How can a small protein grip a surface that mixes greasy side chains with charges of both signs? It has to cover the nonpolar patches while leaving nearby polar groups a partner or access to water. That is the problem posed by this site on a flavin reductase-like domain-containing protein from Pseudomonadota.

Target sequence: MNQEAIATKLKAAMRRMPGPVALITSTDPETGARAGLAASAVIPVSMDPPSMLVAVNRNASAHATIVRAGRYCINLLCNSQADLVALFSDPARRGARFEDARWAETDGLPYLPGALVSILCTIAHTQPFGTHDLLIGTVDDVLPGTGSDPMGWIEGDFARLMALGDLSG

Starting binder, 77 residues: MEEIVEEIKKAYEEFEKNSKKDDPGRALSKFYKVLYEALPEASQKEIEEVKERLKELLGLDDFDDAFDFGYLGAALQ

Folding the sequences together gives this model.
């Protein structure tokens, strides 16, 4: 089975895997410009030290900012924030992404107080692989958000995630 | 390729129009469904060619952000 046939099968399989939805945000240390991307490739790595991994396409508009900053914020989203995912996925509206009043700032990074949680990270290791950089960050702080109703992604669509014990008629 | 690019361009324009309305999330999901169905077996090289053509036709600096989140399923970059 060649690499292209495997990639096709993997893309189909990945649609079946439920994932989180996050906005990964940062600030360019030289220009002050804010940047970010919508992402589902976000996982915890270790608690010793507390650490996260995000996989970022080197072609993403925010990639250079995140790498130059050496820092990023993971904003785990609520389902009420799907408009921000749409905004961050629209290259024509890149300039408007941080004009939204919902953005706040902490320790020089933009974050969403209305998210489920915002996780501030300093990049400890950057590992290129294929089209992406794996950005392993140590966690500097965890800011609880005011949001509830976690945003999920499955089968190419937004999903509401509910614990099985909470399913009542 | 030209038919695929035109199909995706139309879907993006519909997405932009509808993403400013009541249900931006659904507008985005509909756009990603078109991407996935139009490019089910595209190589990375073909994806980059499509992005470059769309960038030119739409007058944008790049078209990467539109592909990165939802086209690859949960394995977004």
């Amino acid at each position: 089975m060649n690499q292209e046939a495997i990639a096709t099968k993997l893309k189909a399989a990945m649609r079946r895997m439920p994932g989180p939805v996050a906005l990964i945000t940062s600030t360019d240390p030289e220009t002050g410009a804010r940047a970010g991307l919508a992402a589902s490739a976000v996982i915890p790595v270790s608690m010793d030290p507390p650490s996260m991994l995000v996989a970022v396409n080197r072609n993403a508009s925010a990639h250079a900012t995140i790498v130059r900053a050496g820092r990023y914020c993971i904003n785990l989203l609520c389902n009420s924030q799907a408009d921000l995912v749409a905004l961050f996925s629209d290259p024509a509206r890149r300039g408007a992404r941080f004009e939204d009043a919902r953005w706040a700032e902490t320790d020089g990074l933009p974050y969403l107080p209305g998210a489920l949680v915002s996780i501030l990270c300093t990049i400890a290791h950057t590992q290129p692989f294929g089209t992406h950089d794996l950005l392993i960050g140590t966690v500097d702080d965890v800011l609880p958000g005011t949001g509830s109703d976690p945003m999920g992604w499955i089968e190419g669509d937004f999903a509401r995630l509910m614990a099985l014990g909470d399913l009542s008629g | 390729m030209e038919e695929i690019v035109e199909e995706i361009k139309k879907a993006y324009e519909e997405f932009e129009k509808n993403s400013k309305k009541d249900d931006p999330g659904r507008a985005l999901s509909k756009f990603y469904k078109v991407l996935y169905e139009a490019l089910p077996e595209a190589s990375q090289k073909e994806i980059e060619e499509v992005k470059e053509r769309l960038k030119e036709l739409l007058g944008l600096d790049d078209f990467d952000d539109a592909f990165d989140f939802g086209y690859l399923g949960a394995a977004l970059q």

Nothing here is measured: all structures and effects are computed predictions. Each step alters the reference, the best binder so far, and every change is to a binder residue.

## Step 1: L28 and Q77

How does L28→D/Q77→R alter the interaction, given that L28 rests on the target's V85, A86, S89 and F158, while Q77 grazes the area around its N57?

The predicted interaction is greatly diminished, with no reliable placement of the binder. Burying a charge in a greasy patch is a likely cost, though the arginine may contribute. The starting design remains the reference.

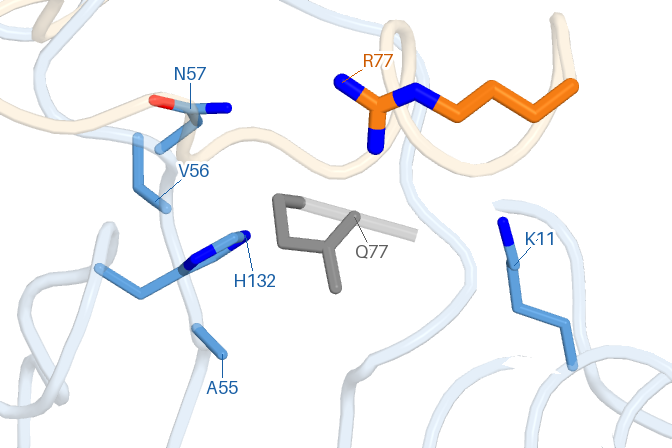
Q77→R overlaid on the earlier pose near target A55, N57 and H132, with the old side chain gray, the new one orange and target residues blue. Dashes in these pictures mark polar contacts in a single prediction; only those that persist from model to model count as bonds in the text.

## Step 2: F15 and G25

Binder F15 lies against target A86 and D90, and G25 skims target A82 and F158. What does F15→I/G25→I do to binding?

It sharply weakens predicted binding and leaves the pose uncertain, so both are dropped. Isoleucine may cover less than the ring at 15, or crowd the target at 25.

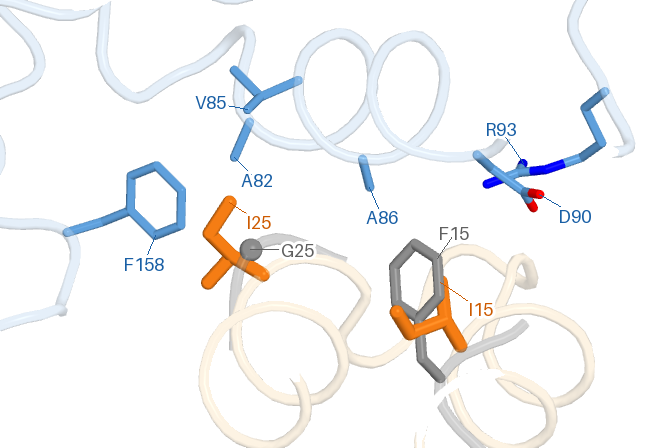
F15→I/G25→I beside target A82, A86, D90 and F158.

## Step 3: Y12 and L76

Does Y12→N/L76→N make the binder stick better, when Y12 hydrogen-bonds to target D90 and lies on target P91, and L76 has no lasting contact?

No, predicted binding is far worse, no dependable pose emerges, and the reference stays. Asparagine may be too short to replace tyrosine's contacts.

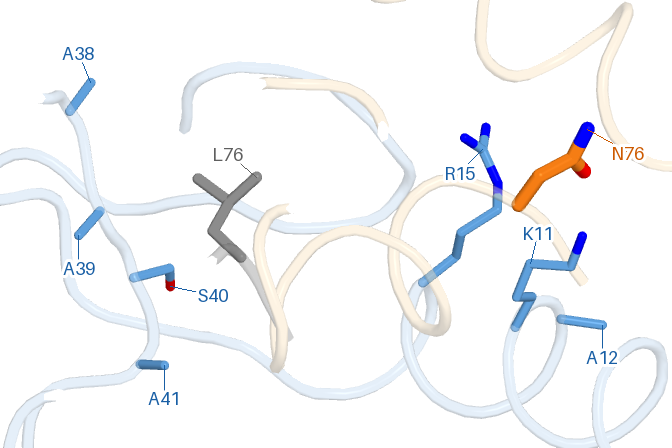
L76→N overlaid on the earlier pose near target K11, R15 and S40.

## Step 4: Y36 and L60

Binder Y36 leans on target R15, and L60 on target P91 and A92. How does Y36→R/L60→F affect the interaction?

The modelled interaction is much diminished, with no settled pose, and neither is kept. Two arginines may repel, or phenylalanine may fit poorly at 60.

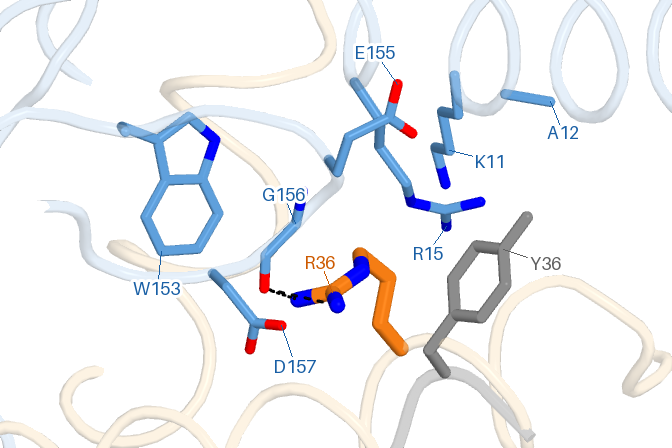
Y36→R near target K11, R15 and D157.

## Step 5: E16 and F69

Binder E16 sits by the like-charged target D90, while F69 nestles among target V21, A38, A39, V85 and W153. What does E16→F/F69→I do?

It severely weakens predicted binding, and the binder's position becomes unclear. Isoleucine may underfill the nonpolar pocket, though the new ring at 16 could also matter. Both are discarded.

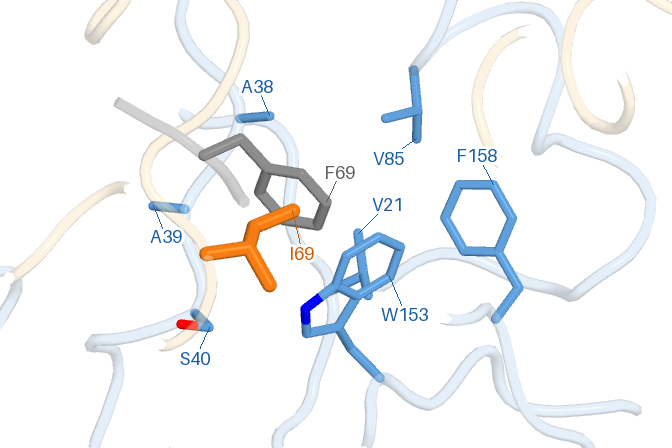
F69→I among target V21, A39, V85 and W153.

## Step 6: D64 and A66

Binder D64 touches target N59, and A66 meets target P91 and shares a backbone hydrogen bond with target S89. Does D64→G/A66→L help?

No, predicted binding stays roughly where it was, and the reference stands. G64 loses contact, but L66 keeps the backbone bond and rests on target S89, suggesting some tolerance at both positions.

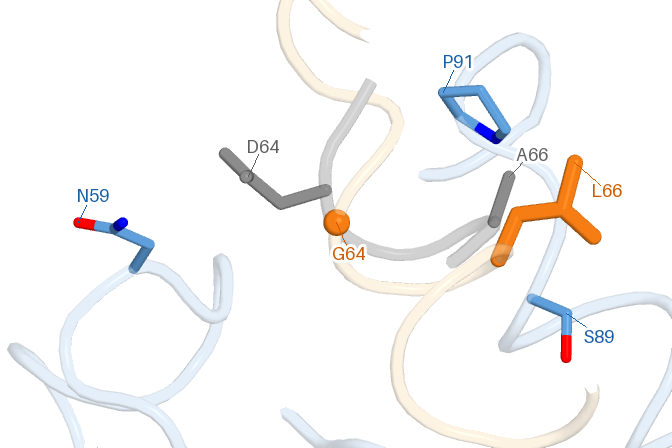
D64→G/A66→L beside target N59, S89 and P91.

## Step 7: Y12 and G25

How does Y12→L/G25→Y alter the interaction, with Y12 bonded to target D90 and G25 close to target A82 and F158?

The computed interaction is greatly diminished, without a trustworthy pose, and both are dropped. Leucine cannot supply tyrosine's hydrogen bond, and position 25 may lack room for a ring.

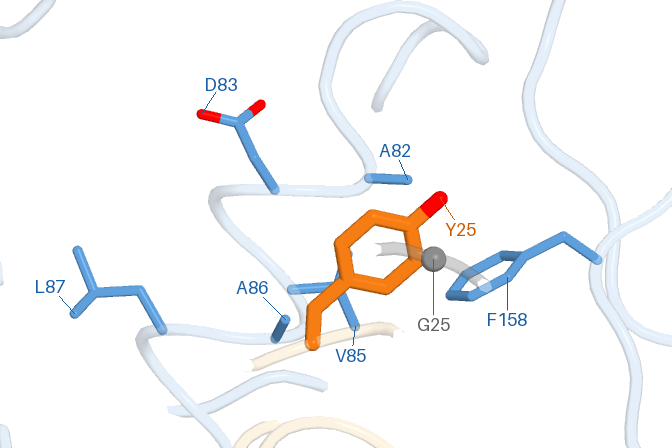
G25→Y overlaid on the earlier pose near target A82, V85 and F158.

## Step 8: P40 and E41

Binder P40 brushes target T8 and K11, and E41 rests on that T8. What does P40→Y/E41→I do to binding?

Nothing notable: predicted binding holds steady, as does the reference. Y40 gains packing and a backbone hydrogen bond with target T8, while I41 hardly reaches it, so gains and losses may cancel.

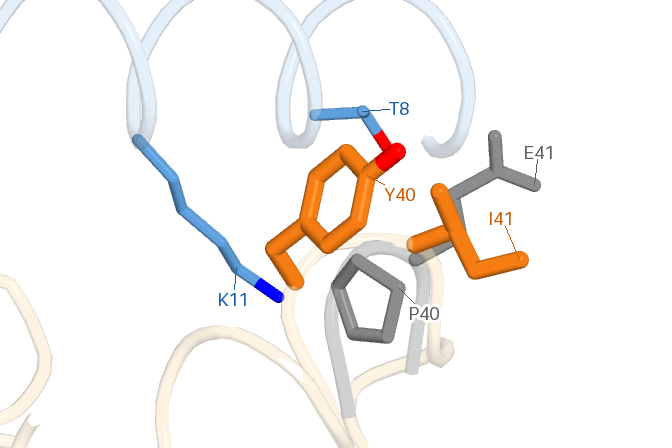
P40→Y/E41→I beside target T8 and K11.

## Step 9: A74 and Q77

The backbone of binder A74 bonds to target S40, while Q77 only skims the target. Does A74→G/Q77→N make the binder stick better?

Yes, predicted binding improves, and this becomes the reference. G74 keeps its bond. N77 touches target A39, hydrogen-bonds to the backbone of target S40, A41 and A55, and reaches target H132 through its own backbone. The shorter amide probably fits better, perhaps helped by glycine's flexibility.

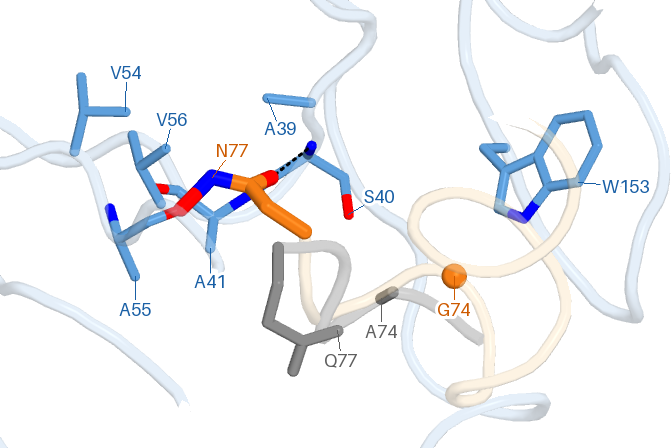
A74→G/Q77→N near target A39, S40, A41 and A55.

## Step 10: S29 and F69

Binder S29 hydrogen-bonds to target D157, and F69 fills the nonpolar pocket. How does S29→R/F69→W alter the interaction?

The predicted interaction is diminished, so neither is kept. R29 forms a salt bridge with target D157 and touches target F158, and W69 keeps the same pocket partners. These contacts do not explain the loss, though tryptophan may be too bulky.

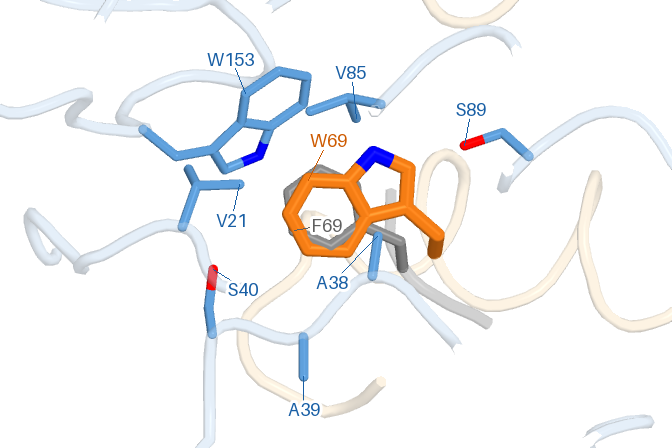
F69→W among target V21, A39, V85 and W153.

## Step 11: A42 and F69

What does A42→E/F69→R do to binding, where A42 grazes target K11 and F69 lies against target V21, V85 and W153?

It drastically weakens modelled binding and leaves no reliable pose. A charge in the greasy pocket is the likelier cause, and the reference stays.

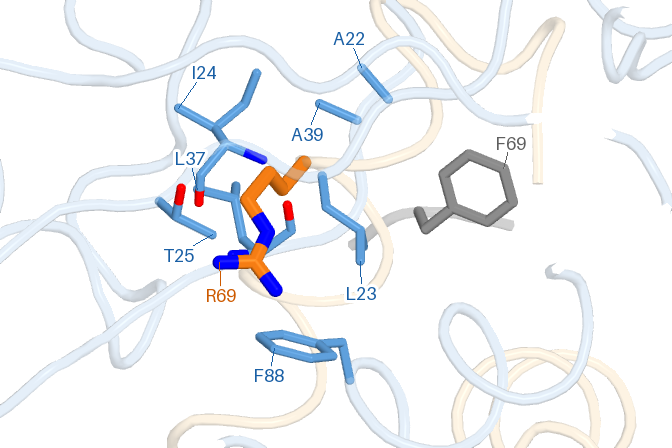
F69→R overlaid on the earlier pose near target L37, A39 and F88.

## Step 12: K20 and S29

Binder K20 just reaches target R93, and S29 bonds to target D157. Does K20→F/S29→D improve binding?

No, predicted binding is far worse, the pose is uncertain, and both are dropped. Facing aspartates probably repel, although phenylalanine may share responsibility.

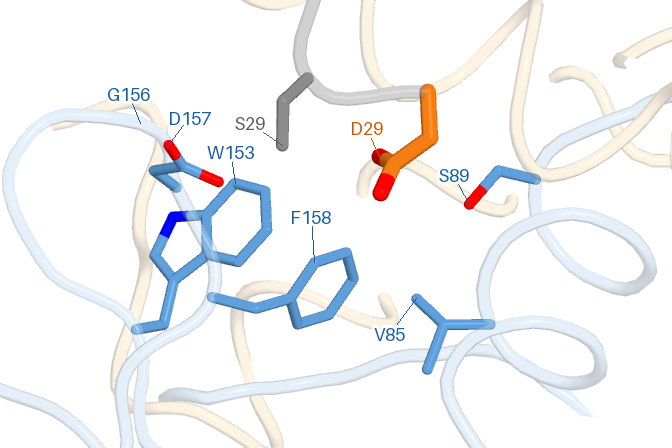
S29→D overlaid on the earlier pose near target G156, D157 and F158.

## Step 13: E41 and D65

Binder E41 touches target T8, while D65 hydrogen-bonds to target S61 and forms salt bridges with target R94 and R97. How does E41→F/D65→E affect the interaction?

The predicted interaction is greatly diminished, and the reference stands. Both new residues keep their partners, but binder Y32, Q44 and L60 lose contacts. The longer acid may nudge the binder aside, though the contacts leave the size of the loss unexplained.

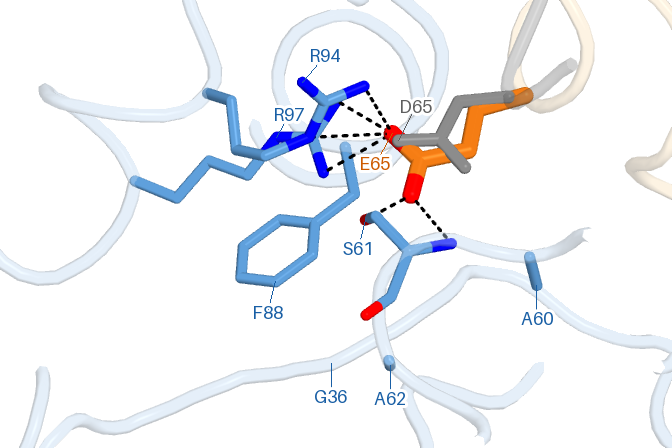
D65→E beside target S61, R94 and R97.

## Step 14: Y36 and E41

With Y36 against target R15 and E41 against target T8, what does Y36→E/E41→S do?

Predicted binding holds steady, so neither is adopted. E36 adds a salt bridge with target R15, while S41 nearly loses touch with target T8. The bridge may merely compensate for the missing ring.

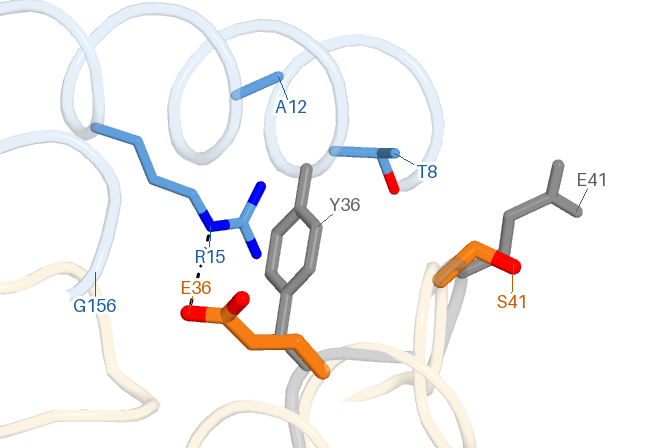
Y36→E/E41→S beside target T8 and R15.

## Step 15: F15 and K20

Binder F15 covers target A86 and D90, and K20 grazes target R93. Does F15→Q/K20→Y make the binder stick better?

No, predicted binding is worse, and the reference stays. Y20 lies against target R93 and hydrogen-bonds to it, but Q15 scarcely reaches the ring's old partners. The lost packing probably outweighs the gain.

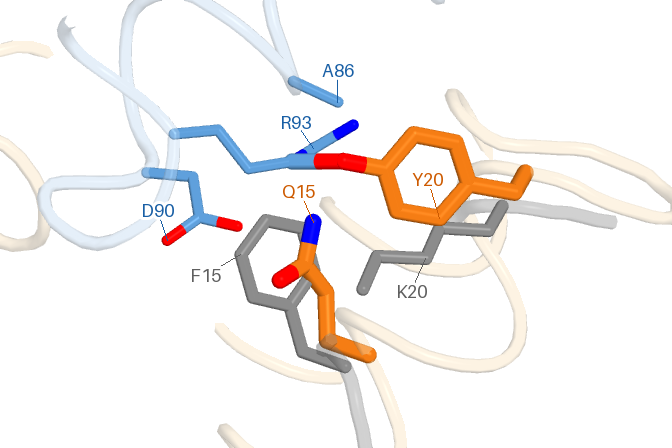
F15→Q/K20→Y beside target A86, D90 and R93.

## Step 16: Y32 and D64

Binder Y32 bonds to target S89 and rests on target W153, and D64 touches target N59. How does Y32→S/D64→N alter the interaction?

The predicted interaction is enhanced, giving a new reference. S32 gives up the bond but still touches target W153, and N64 hydrogen-bonds to the backbone of target N59. Binder K33 gains a salt bridge with target D157, while D65 and N77 each lose a bond. Less bulk at 32 may let the binder settle, or the amide at 64 may be responsible.

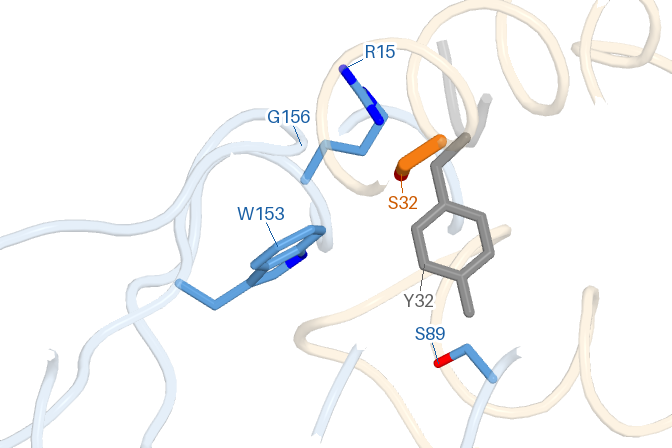
Y32→S near target S89 and W153.

## Step 17: E16 and P40

Binder E16 now forms a salt bridge with target R93 but still sits by target D90, and P40 brushes target T8 and K11. What does E16→S/P40→K do to binding?

It strengthens predicted binding, and both join the reference. S16 hydrogen-bonds to target D90, and the backbone of K40 bonds to target T8. Tyrosine at 40 makes that bond too, without a net gain in step 8, so relief of acid–acid repulsion is the likelier, though unproven, cause.

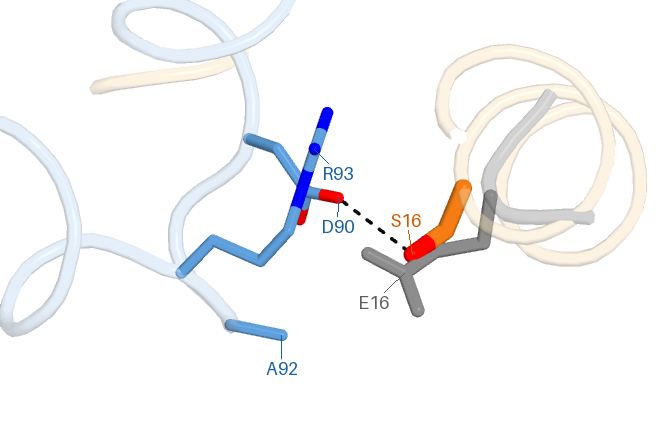
E16→S beside target D90 and R93.

## Step 18: A66 and D68

Binder A66 touches target P91 and bonds to the backbone of target S89, and D68 rests on target L37. Does A66→F/D68→G help?

No, predicted binding is worse, and neither is kept. F66 spreads over target S89, D90 and P91 but loses the backbone bond, G68 loses contact, and binder Y12, F15 and S16 each shed an interaction. The ring may displace the first helix.

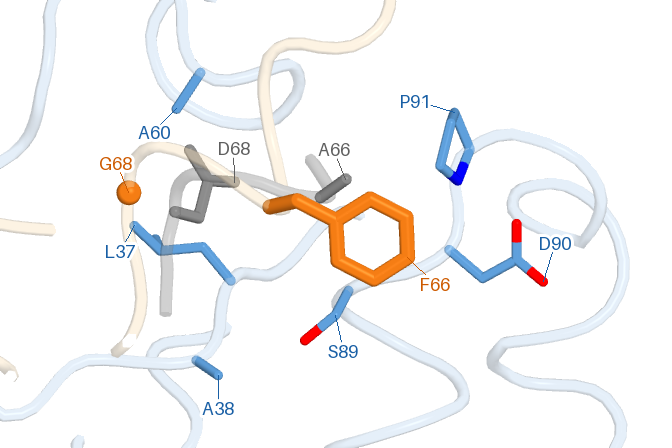
A66→F/D68→G near target L37, S89, D90 and P91.

## What does this target want?

The best design comes from step 17 and carries E16→S/Y32→S/P40→K/D64→N/A74→G/Q77→N. It is predicted to bind far better than the start, with a confidently modelled interface.

Its sequence: MEEIVEEIKKAYEEFSKNSKKDDPGRALSKFSKVLYEALKEASQKEIEEVKERLKELLGLDDFNDAFDFGYLGGALN

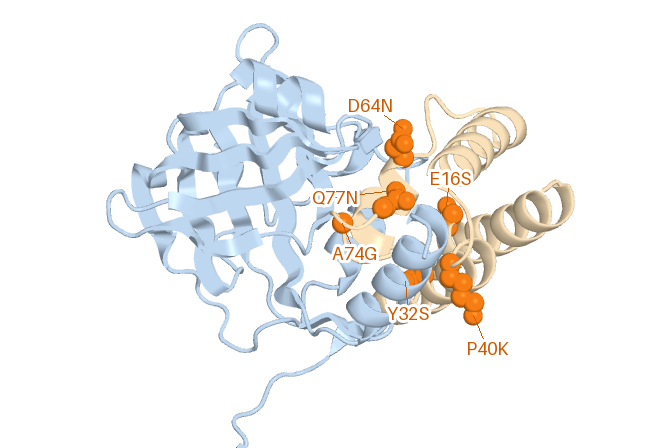
The final complex, with the target pale blue, the binder pale orange and side chains that differ from the start as orange spheres.

Because the changes come in pairs, preferences at single positions are inferences. The predictions favor a nonpolar core, with binder F69 in the pocket of target V21, V85 and W153, and binder L28 and F15 around target A86. They favor hydroxyls facing the target's acids: binder Y12 and S16 at D90, and binder S29 at D157. Binder D65 suits target R94 and R97.

Elsewhere they favor small binder residues at 25, 32 and 74, and asparagine at 64 and 77, although in the final model N77 holds only a backbone bond to target N57. They disfavor charges in the core, like charges face to face, replacements for binder F69, and bulk at 66 that costs the backbone bond to target S89.